# Antibody Fv against a Poribacteria DUF433 domain-containing protein

Target sequence: MKKSMNKVNKMPKRTYKRVNLGKYIVADPYICHGKPTFKGTRKMVHCLIEAFESGFSIDELVDEAELPRAAIVEAIELAAKAVKKYYSVPYPKPKPIEEVIKEEAASSGGVTAGDKG

Starting Fv: VH: EVQLQESGPSLVKPSQTLSLTCSVTGDSVTSEFWSWIRKFPGNKLEYMGYITYSGSTYYHPSLKSRISITRDTSKNQYYLQLNSVTTEDTATYYCASSRGEVWGAGTTVTVSS VL: DIVLTQSPATLSVTPGDSVSLSCRASQSVEDFLHWYQQKSHESPRLLIKYVSTRLSGIPSRFSGSGSGTDFTLSINSVETEDFGMYFCQQRFRKPSTFGGGTKLEIK

Predicted complex (target, then binder):
């Protein structure tokens, strides 16, 4: 890993930082080995997400975990974001809409669409 | 202070339906999840199921074909119905909050000819 | 179903002894492990929720520890009122299950 040449004689200290992940969720390096938990608890977010596999509803998770419903919703939103971020694959850029329309007009021989069903 | 009290028959014949009532005082039957738990001879506990805030239910898979948990909000009670009982259903039956923080005193039901 | 195995089945002690009761889960229950006491002719009483959180009114001589699959209830200096049955419960996966219990009895 290359270091910035602008910081001669002073390296950044490695620190264990608490990361705020939302209104209800935090990753604290001193709680559950830094795994995301609900603030003020040791209840790990991934455990509640896994509970849906057993057929828990959101209301059942609210009861079981003693957490606000909004906290459970935030956990689901965070999981969805993580899936998109970490499991998307490279894709070809879509053509600009103007280019697509231009190509369709050229291939149809210049006939203007008059009636569309 | 929340209190729970079971009531119902102490003796039921095989193939009949076991019906129990839990009376809730100090809290609304619609404000918590309320459960039924039974203890068999030999100290084995089984979590039978619960009724939610909305009246939806969860049942233990082994009981799903013959169990029903219902409630009556005007009486502040919830109920257990267990159909087609056998001697294996002989147990002490408890009503409890779903997280087990409040329990009734329990009622012993014997299934016998 | 998640099986909870409690050991020993019976623990005979003199008041004043310190003891540990074991609960082992067949799969991880994370921290959704709870401990109950049941004395003769009484209903169960929740002592500890989420592994280590004592309920209000539970004496400080009771403590819980562990995670995942291996859990311990500790009683420091057993008192005569502590004799009875102790059960662990998991509520992480449906159906919720209980251990078979440990009987704490006077020697």
């Amino acid at each position: 890993m290359k270091k910035s040449m602008n910081k001669v004689n002073k390296m950044p200290k490695r620190t264990y930082k608490r990361v705020n992940l939302g209104k209800y969720i935090v990753a604290d390096p001193y709680i559950c080995h830094g795994k995301p938990t609900f603030k003020g608890t040791r209840k790990m977010v991934h455990c509640l997400i896994e509970a849906f596999e057993s057929g828990f509803s959101i209301d059942e998770l609210v009861d079981e975990a003693e957490l606000p419903r909004a906290a459970i919703v935030e956990a689901i939103e965070l999981a969805a974001k993580a899936v998109k971020k970490y499991y998307s694959v490279p894709y070809p850029k879509p053509k600009p809409i103007e280019e697509v329309i231009k190509e369709e007009a050229a291939s149809s021989g210049g006939v203007t669409a008059g009636d569309k069903g | 202070e929340v209190q729970l009290q079971e009531s119902g028959p102490s003796l039921v014949k095989p193939s009949q339906t076991l019906s129990l009532t839990c009376s809730v005082t100090g809290d609304s039957v619609t404000s918590e999840f309320w459960s039924w738990i039974r203890k068999f001879p030999g100290n084995k506990l089984e979590y039978m199921g619960y009724i939610t805030y909305s009246g939806s239910t969860y049942y233990h898979p082994s009981l799903k074909s013959r169990i029903s948990i219902t409630r009556d909000t005007s009486k502040n009670q919830y109920y257990l119905q267990l159909n087609s009982v056998t001697t294996e259903d002989t147990a002490t039956y408890y009503c409890a909050s779903s997280r087990g923080e409040v329990w009734g005193a329990g009622t012993t039901v014997t299934v016998s000819s | 179903d998640i099986v909870l195995t409690q050991s020993p089945a019976t623990l005979s002690v003199t008041p004043g002894d310190s003891v540990s009761l074991s609960c082992r889960a067949s799969q991880s229950v994370e921290d959704f492990l709870h401990w109950y006491q049941q004395k003769s002719h009484e209903s169960p009483r929740l002592l500890i929720k989420y592994v280590s959180t004592r309920l209000s009114g539970i004496p400080s001589r009771f403590s819980g520890s562990g995670s995942g699959t291996d859990f311990t209830l500790s009683i420091n200096s057993v008192e005569t009122e502590d004799f009875g049955m102790y059960f662990c419960q998991q509520r992480f996966r449906k159906p919720s299950t209980f251990g078979g219990g440990t009987k704490l009895e006077i020697k």

The site is largely helical. An acidic stretch (D59, E60, D63, E64, E66) lies alongside a more mixed surface running from R42 to F56. Binder residues carry the prefix VH or VL, unprefixed residues belong to the target, and numbering is sequential along each chain. All structures and binding effects here are computed, not measured. Each variant is built on and compared with the reference, the best design up to that point.

## The VL loops

The first variant combines VL Y50D and VL K94R. VL Y50 rests on K43 and hydrogen-bonds to E66 and the E64 backbone, while VL K94 touches S54 and F56, bonds to the G55 backbone and pairs with E60. With both substitutions, we see far looser predicted binding, and no reliable pose emerges. An aspartate near E64 and E66 may be repelled, though the two effects are not separated.

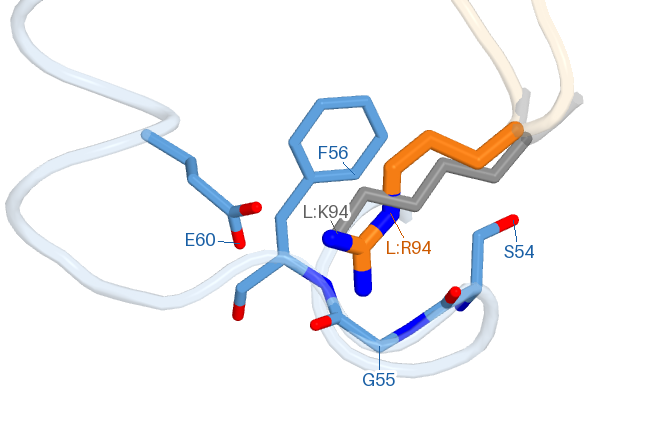
VL K94R near S54, G55, F56 and E60, overlaid on the earlier pose, with the old side chain gray, the new one orange and target residues blue. Only one of the repeated predictions is pictured each time, with dashes for its possible hydrogen bonds; the description keeps to bonds found in a majority of the models.

VL K94R returns alongside VL E30M, which replaces a glutamate lying against C47 and close to the like-charged E50. The modelled interface is plausibly more stable, and this variant becomes the reference. VL M30 contacts K43, M44 and C47. VL R94 keeps the lysine's contacts and adds a hydrogen bond to the S54 backbone, and VL D31 gains a salt bridge to K43. Relieved repulsion and extra bonding could both contribute.

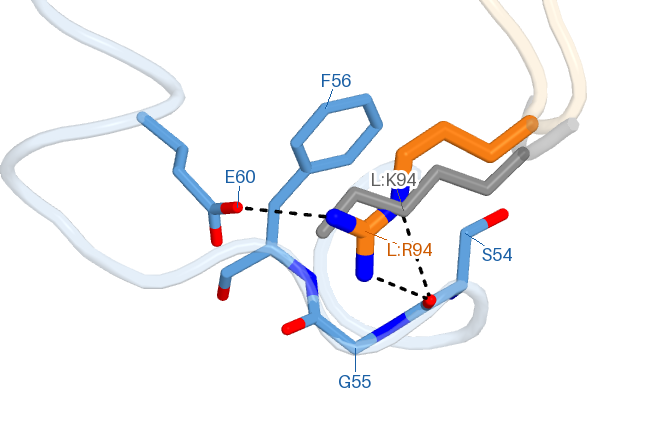
VL K94R with S54, G55, F56 and E60.

VL F32V and VL R91K replace a ring lying on K43, E64 and A65 and an arginine paired with E64. The model expects binding to fall sharply and finds no dependable pose. Valine may leave a gap, or lysine may meet E64 less well despite keeping the charge.

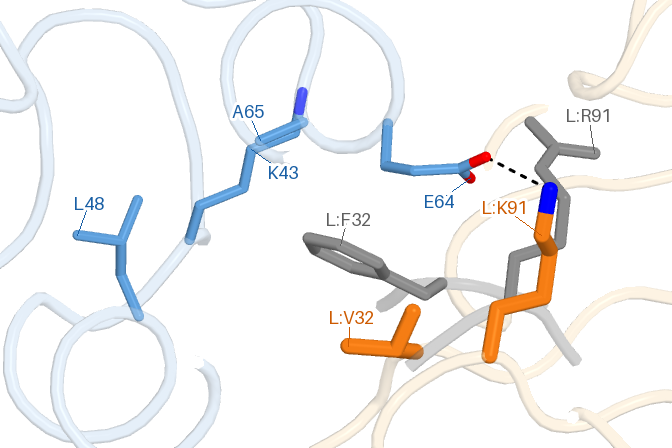
VL R91K and VL F32V with K43, L48, E64 and A65.

VL R93K alters an arginine that bridges to E50 and E53. Carrying it, the binder is about unchanged in predicted binding, so the reference stays. Lysine keeps the E53 bridge, loses E50 and leans on S54. Either positive side chain appears to serve here.

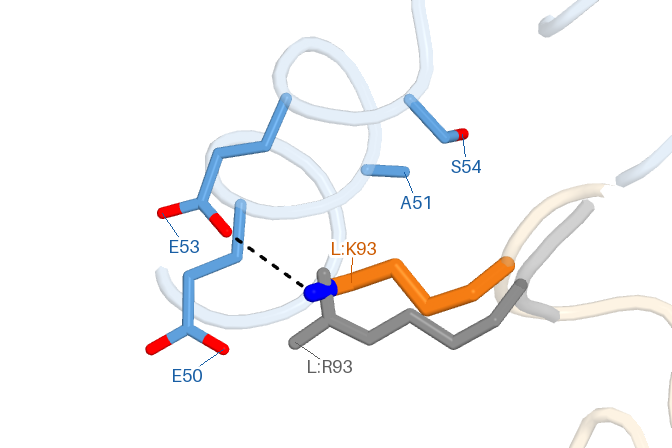
VL R93K with E50, A51, E53 and S54.

## Around the acidic stretch

VH Y50F and VL Y50N change two tyrosines, the first hydrogen-bonded to E60 and the second spanning K43, E64 and E66. According to the prediction, this variant binds worse than the reference. VH F50 still lies against E60 but cannot hydrogen-bond, VL N50 only grazes K43, and the VL D31 salt bridge disappears. Either substitution could account for the drop.

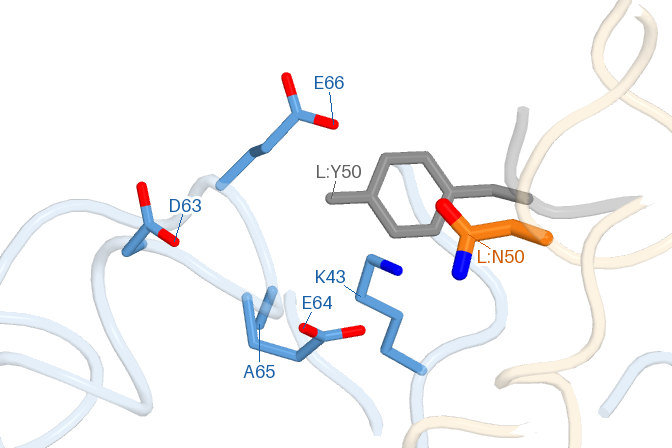
VL Y50N with K43, D63, E64, A65 and E66.

VL D31A removes the aspartate paired with K43, while VL Y50L replaces the tyrosine over K43 and E66. The pair seems to hurt predicted binding. Alanine makes no lasting contact, leucine merely brushes K43 and E64 through E66, and VL R94 loses its hold on S54. The missing charge, the missing flat ring or both may be responsible.

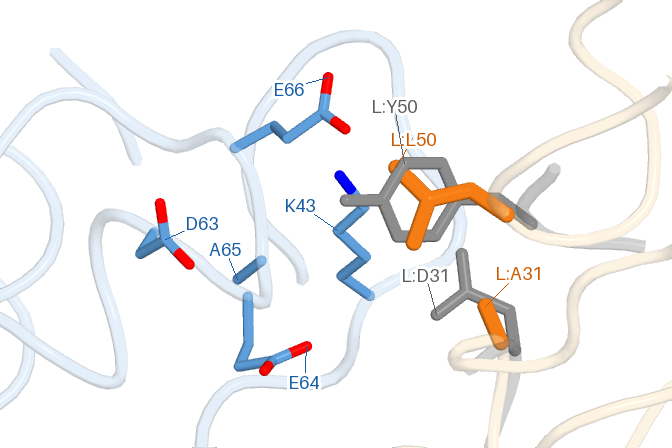
VL Y50L and VL D31A with K43, D63, E64, A65 and E66.

VH S98Y replaces a serine hydrogen-bonded to D63, and VL R94A truncates the arginine that reaches S54, G55, F56 and E60. Together they give much looser predicted binding, with no trustworthy pose. Alanine cannot supply the E60 salt bridge, and tyrosine may be too bulky for the serine's place.

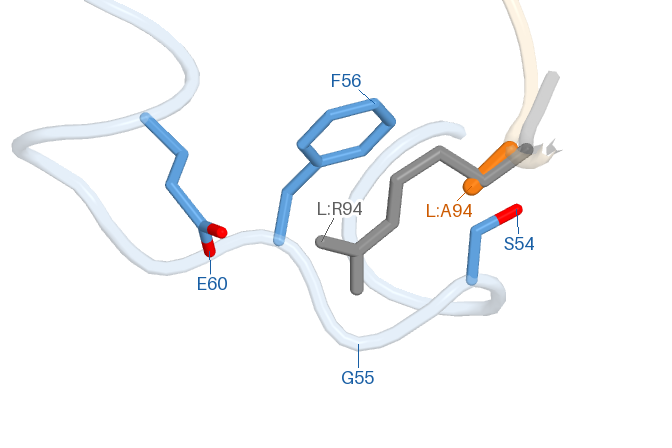
VL R94A near S54, G55, F56 and E60, overlaid on the earlier pose.

VH R99H changes an arginine that forms salt bridges with D63 and E66 and bonds to the D63 backbone. The modelled interface is plausibly less stable. Histidine hydrogen-bonds to both acids and keeps the backbone bond, but the salt bridges are gone. Since histidine is mostly neutral, this position probably needs a full positive charge.

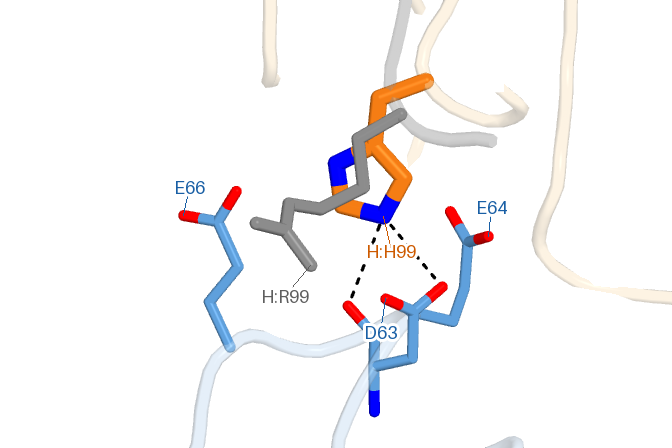
VH R99H with D63, E64 and E66.

VH Y50F, which removes the hydroxyl bonded to E60, is now paired with VL D31T, which removes the charge facing K43. The model expects binding to fall steeply and cannot place the binder with confidence. Both variants containing VH Y50F fare poorly, suggesting that the hydroxyl matters, but neither tests it alone.

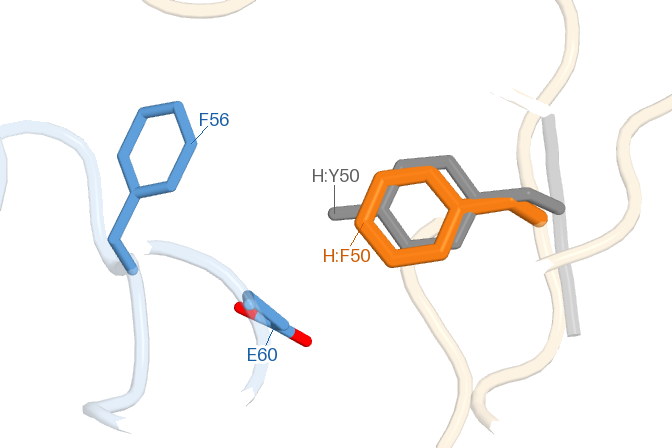
VH Y50F with F56 and E60.

VH T52N alters a threonine that only skims E60, and VL F32H alters the ring on K43, E64 and A65. Carrying both, the binder is severely impaired in predicted binding and has no reliable pose. VL F32 had far more contact to lose, so a smaller, more polar ring is the likelier cause, though this is unproven.

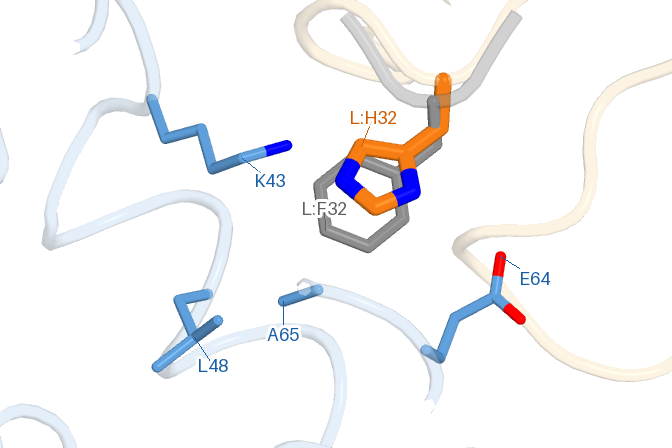
VL F32H with K43, L48, E64 and A65.

VL Y50V and VL R93Q replace the tyrosine spanning K43, E64 and E66 and the arginine paired with E50 and E53. According to the prediction, this variant binds far worse, with no credible pose. Valine probably covers too little of the tyrosine's surface, and glutamine gives up the charge that lysine preserved.

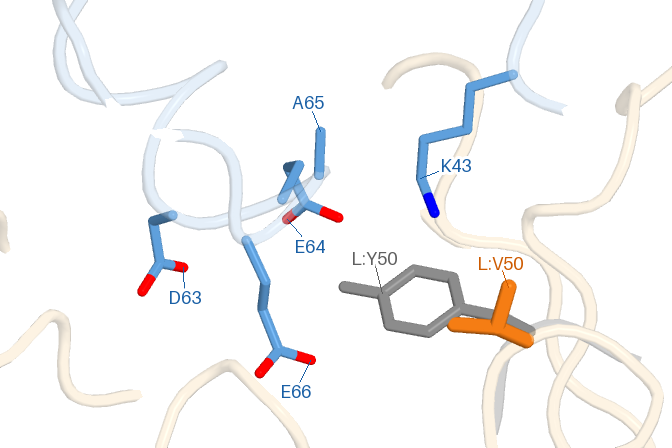
VL Y50V near K43, D63, E64, A65 and E66, overlaid on the earlier pose.

VH F33D replaces a ring resting on D59, E60 and D63. This single change seems to hurt predicted binding badly, leaving no convincing pose. It likely both removes a packing surface and pushes a negative charge into a cluster of acids.

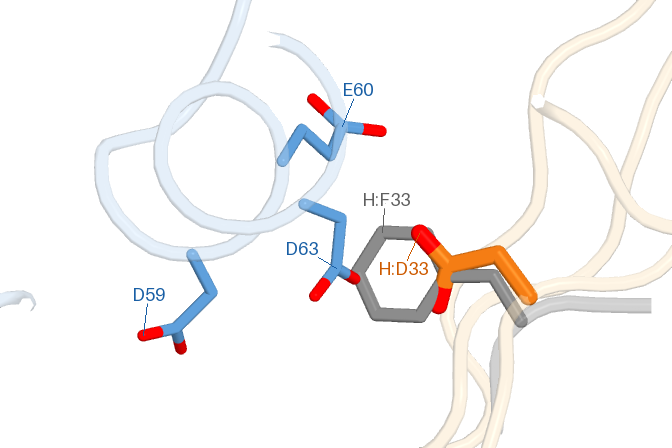
VH F33D with D59, E60 and D63.

VH E101D shortens an acid close to E66, and VL Y50F removes the hydroxyl from the tyrosine bonded to E66 and the E64 backbone. With both, we see roughly steady predicted binding, and the reference stays. VH D101 has no lasting contact, while VL F50 lies on K43, A65 and E66. The VH S98 bond to D63 and the VH R99 bridge to E66 are lost. The ring at VL 50 may matter more than its hydroxyl, although reduced repulsion at VH 101 could mask a cost.

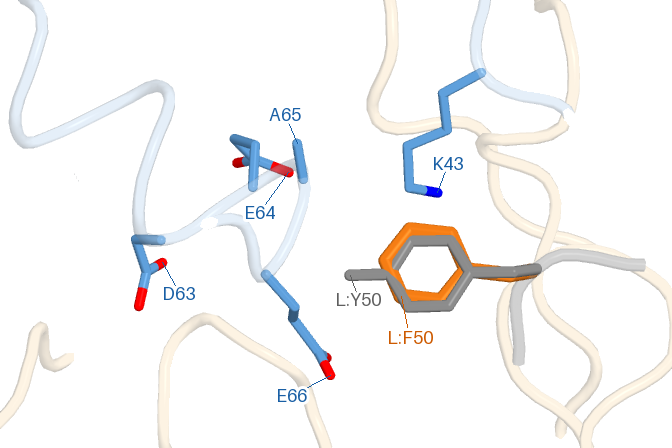
VL Y50F with K43, D63, E64, A65 and E66.

## The surface from R42 to A51

VL M30H replaces the methionine lying on K43, M44 and C47. The modelled interface is plausibly more stable, and this variant becomes the reference. Histidine stays against C47 and hydrogen-bonds to E50, while VL F92 shifts from C47 toward E50 and the VL D31 bridge to K43 is lost. The gain probably comes from offering E50 a partner where the starting design offered a like charge.

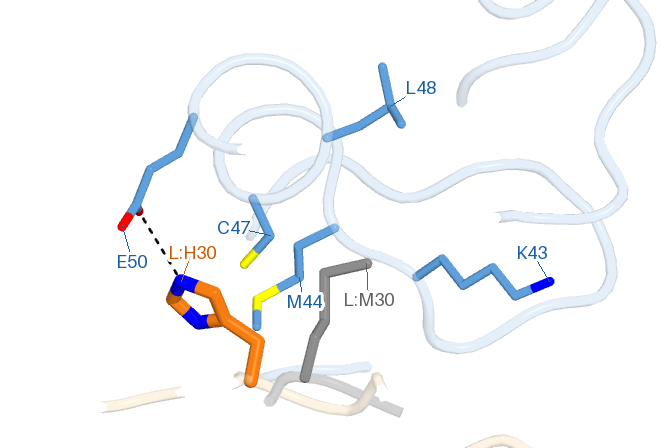
VL M30H with K43, M44, C47, L48 and E50.

VL S52Y enlarges a serine that has no lasting contact with the target. The model expects binding to hold, and the substitution is not kept. The tyrosine just reaches R42, apparently too lightly to matter.

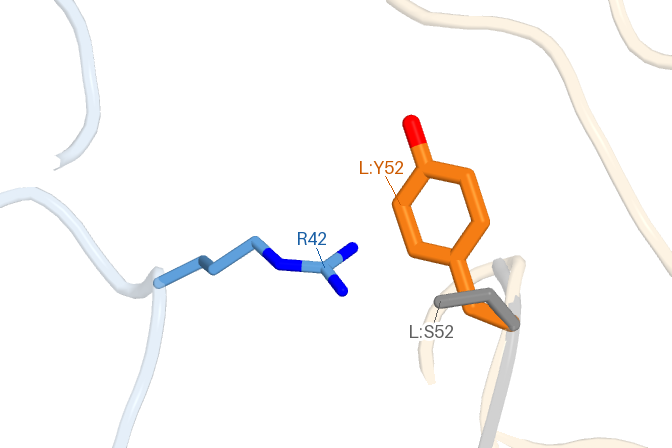
VL S52Y with R42.

VL Y50M and VL F92L replace two rings, the first covering K43 and E64 through E66, the second lying on E50 and A51. Carrying both, the binder is impaired in predicted binding. Methionine retains only K43 and leucine only A51. Losing the ring at VL 50 fits the earlier pattern, but leucine's share is unknown.

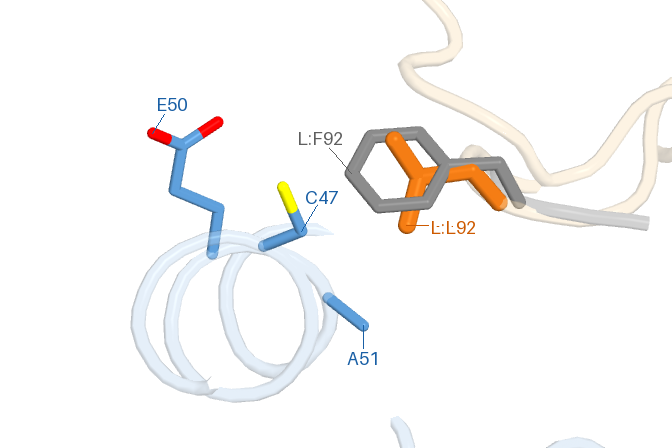
VL F92L with C47, E50 and A51.

VL S52Y, at the serine without steady contacts, returns with VL F92I, at the ring on E50 and A51. According to the prediction, this variant binds better, and it becomes the reference. VL Y52 now settles against R42 and VL I92 touches A51, while VL H30 gains M44 and VL F32 gains K43 and L48. The smaller, branched residue may let neighboring side chains seat more closely. VL S52Y was neutral alone, but VL F92I is never tested alone, so the gain may need both.

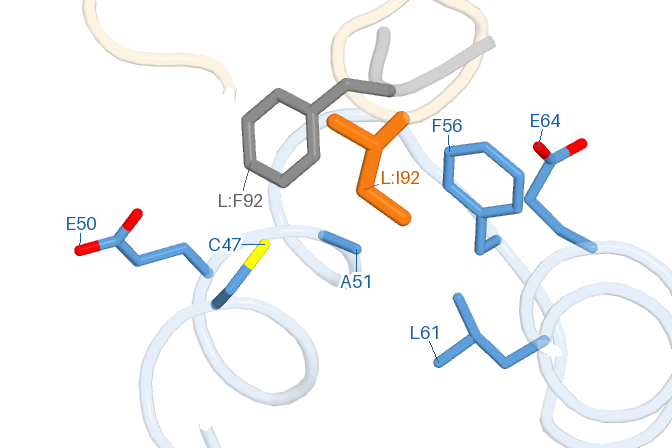
VL F92I with C47, E50, A51, F56, L61 and E64.

## The pocket by K43 and E66

VL Y50K replaces the tyrosine that covers K43, A65 and E66 and bonds to E66 and the E64 backbone. The change seems to hurt predicted binding greatly. Lysine keeps the K43 contact and the backbone bond and adds a salt bridge to E66, but its packing on A65 and E66 is gone, as are the VL H30 contact with M44 and the VL Y52 contact with R42. The contacts do not fully explain so large a drop. A flexible positive chain beside K43 may be a poor substitute for a ring.

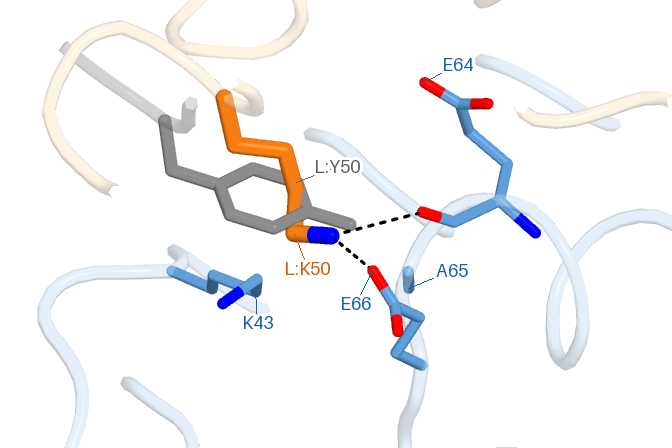
VL Y50K with K43, E64, A65 and E66.

## The resulting interface

The best design overall carries VL E30H, S52Y, F92I and K94R, with VH unchanged. It has a confidently modelled interface and is predicted to bind far better than the start.

Final Fv: VH: EVQLQESGPSLVKPSQTLSLTCSVTGDSVTSEFWSWIRKFPGNKLEYMGYITYSGSTYYHPSLKSRISITRDTSKNQYYLQLNSVTTEDTATYYCASSRGEVWGAGTTVTVSS VL: DIVLTQSPATLSVTPGDSVSLSCRASQSVHDFLHWYQQKSHESPRLLIKYVYTRLSGIPSRFSGSGSGTDFTLSINSVETEDFGMYFCQQRIRRPSTFGGGTKLEIK

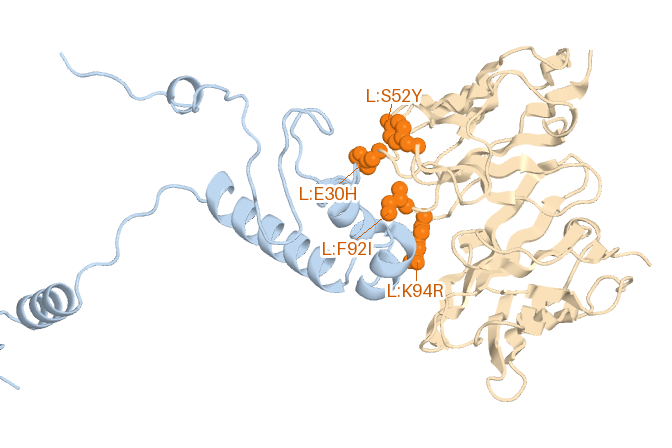
The whole final complex, with the target pale blue, the binder pale orange and side chains that differ from the start as orange spheres.

The predictions favor positive charge against the acidic stretch: VH R99 at D63 and E66, VL R91 at E64, and VL R94 at E60. Arginine or lysine serves at VL 93. They also favor aromatic rings at VH 33 and VL 50, where phenylalanine appears tolerated in place of tyrosine. VL F32, VL D31 and the hydrogen-bonding VH Y50 and VH S98 look worth keeping, although the evidence for them, as for VL R91 and R94, comes from paired substitutions. Toward the other side of the site, the model prefers histidine at VL 30 facing E50, and VL I92 on A51 together with VL Y52 on R42.

The predictions argue against placing acids beside the target's acids, giving up the charge at VH 99, or putting a non-aromatic side chain at VL 50, even one that gains a salt bridge.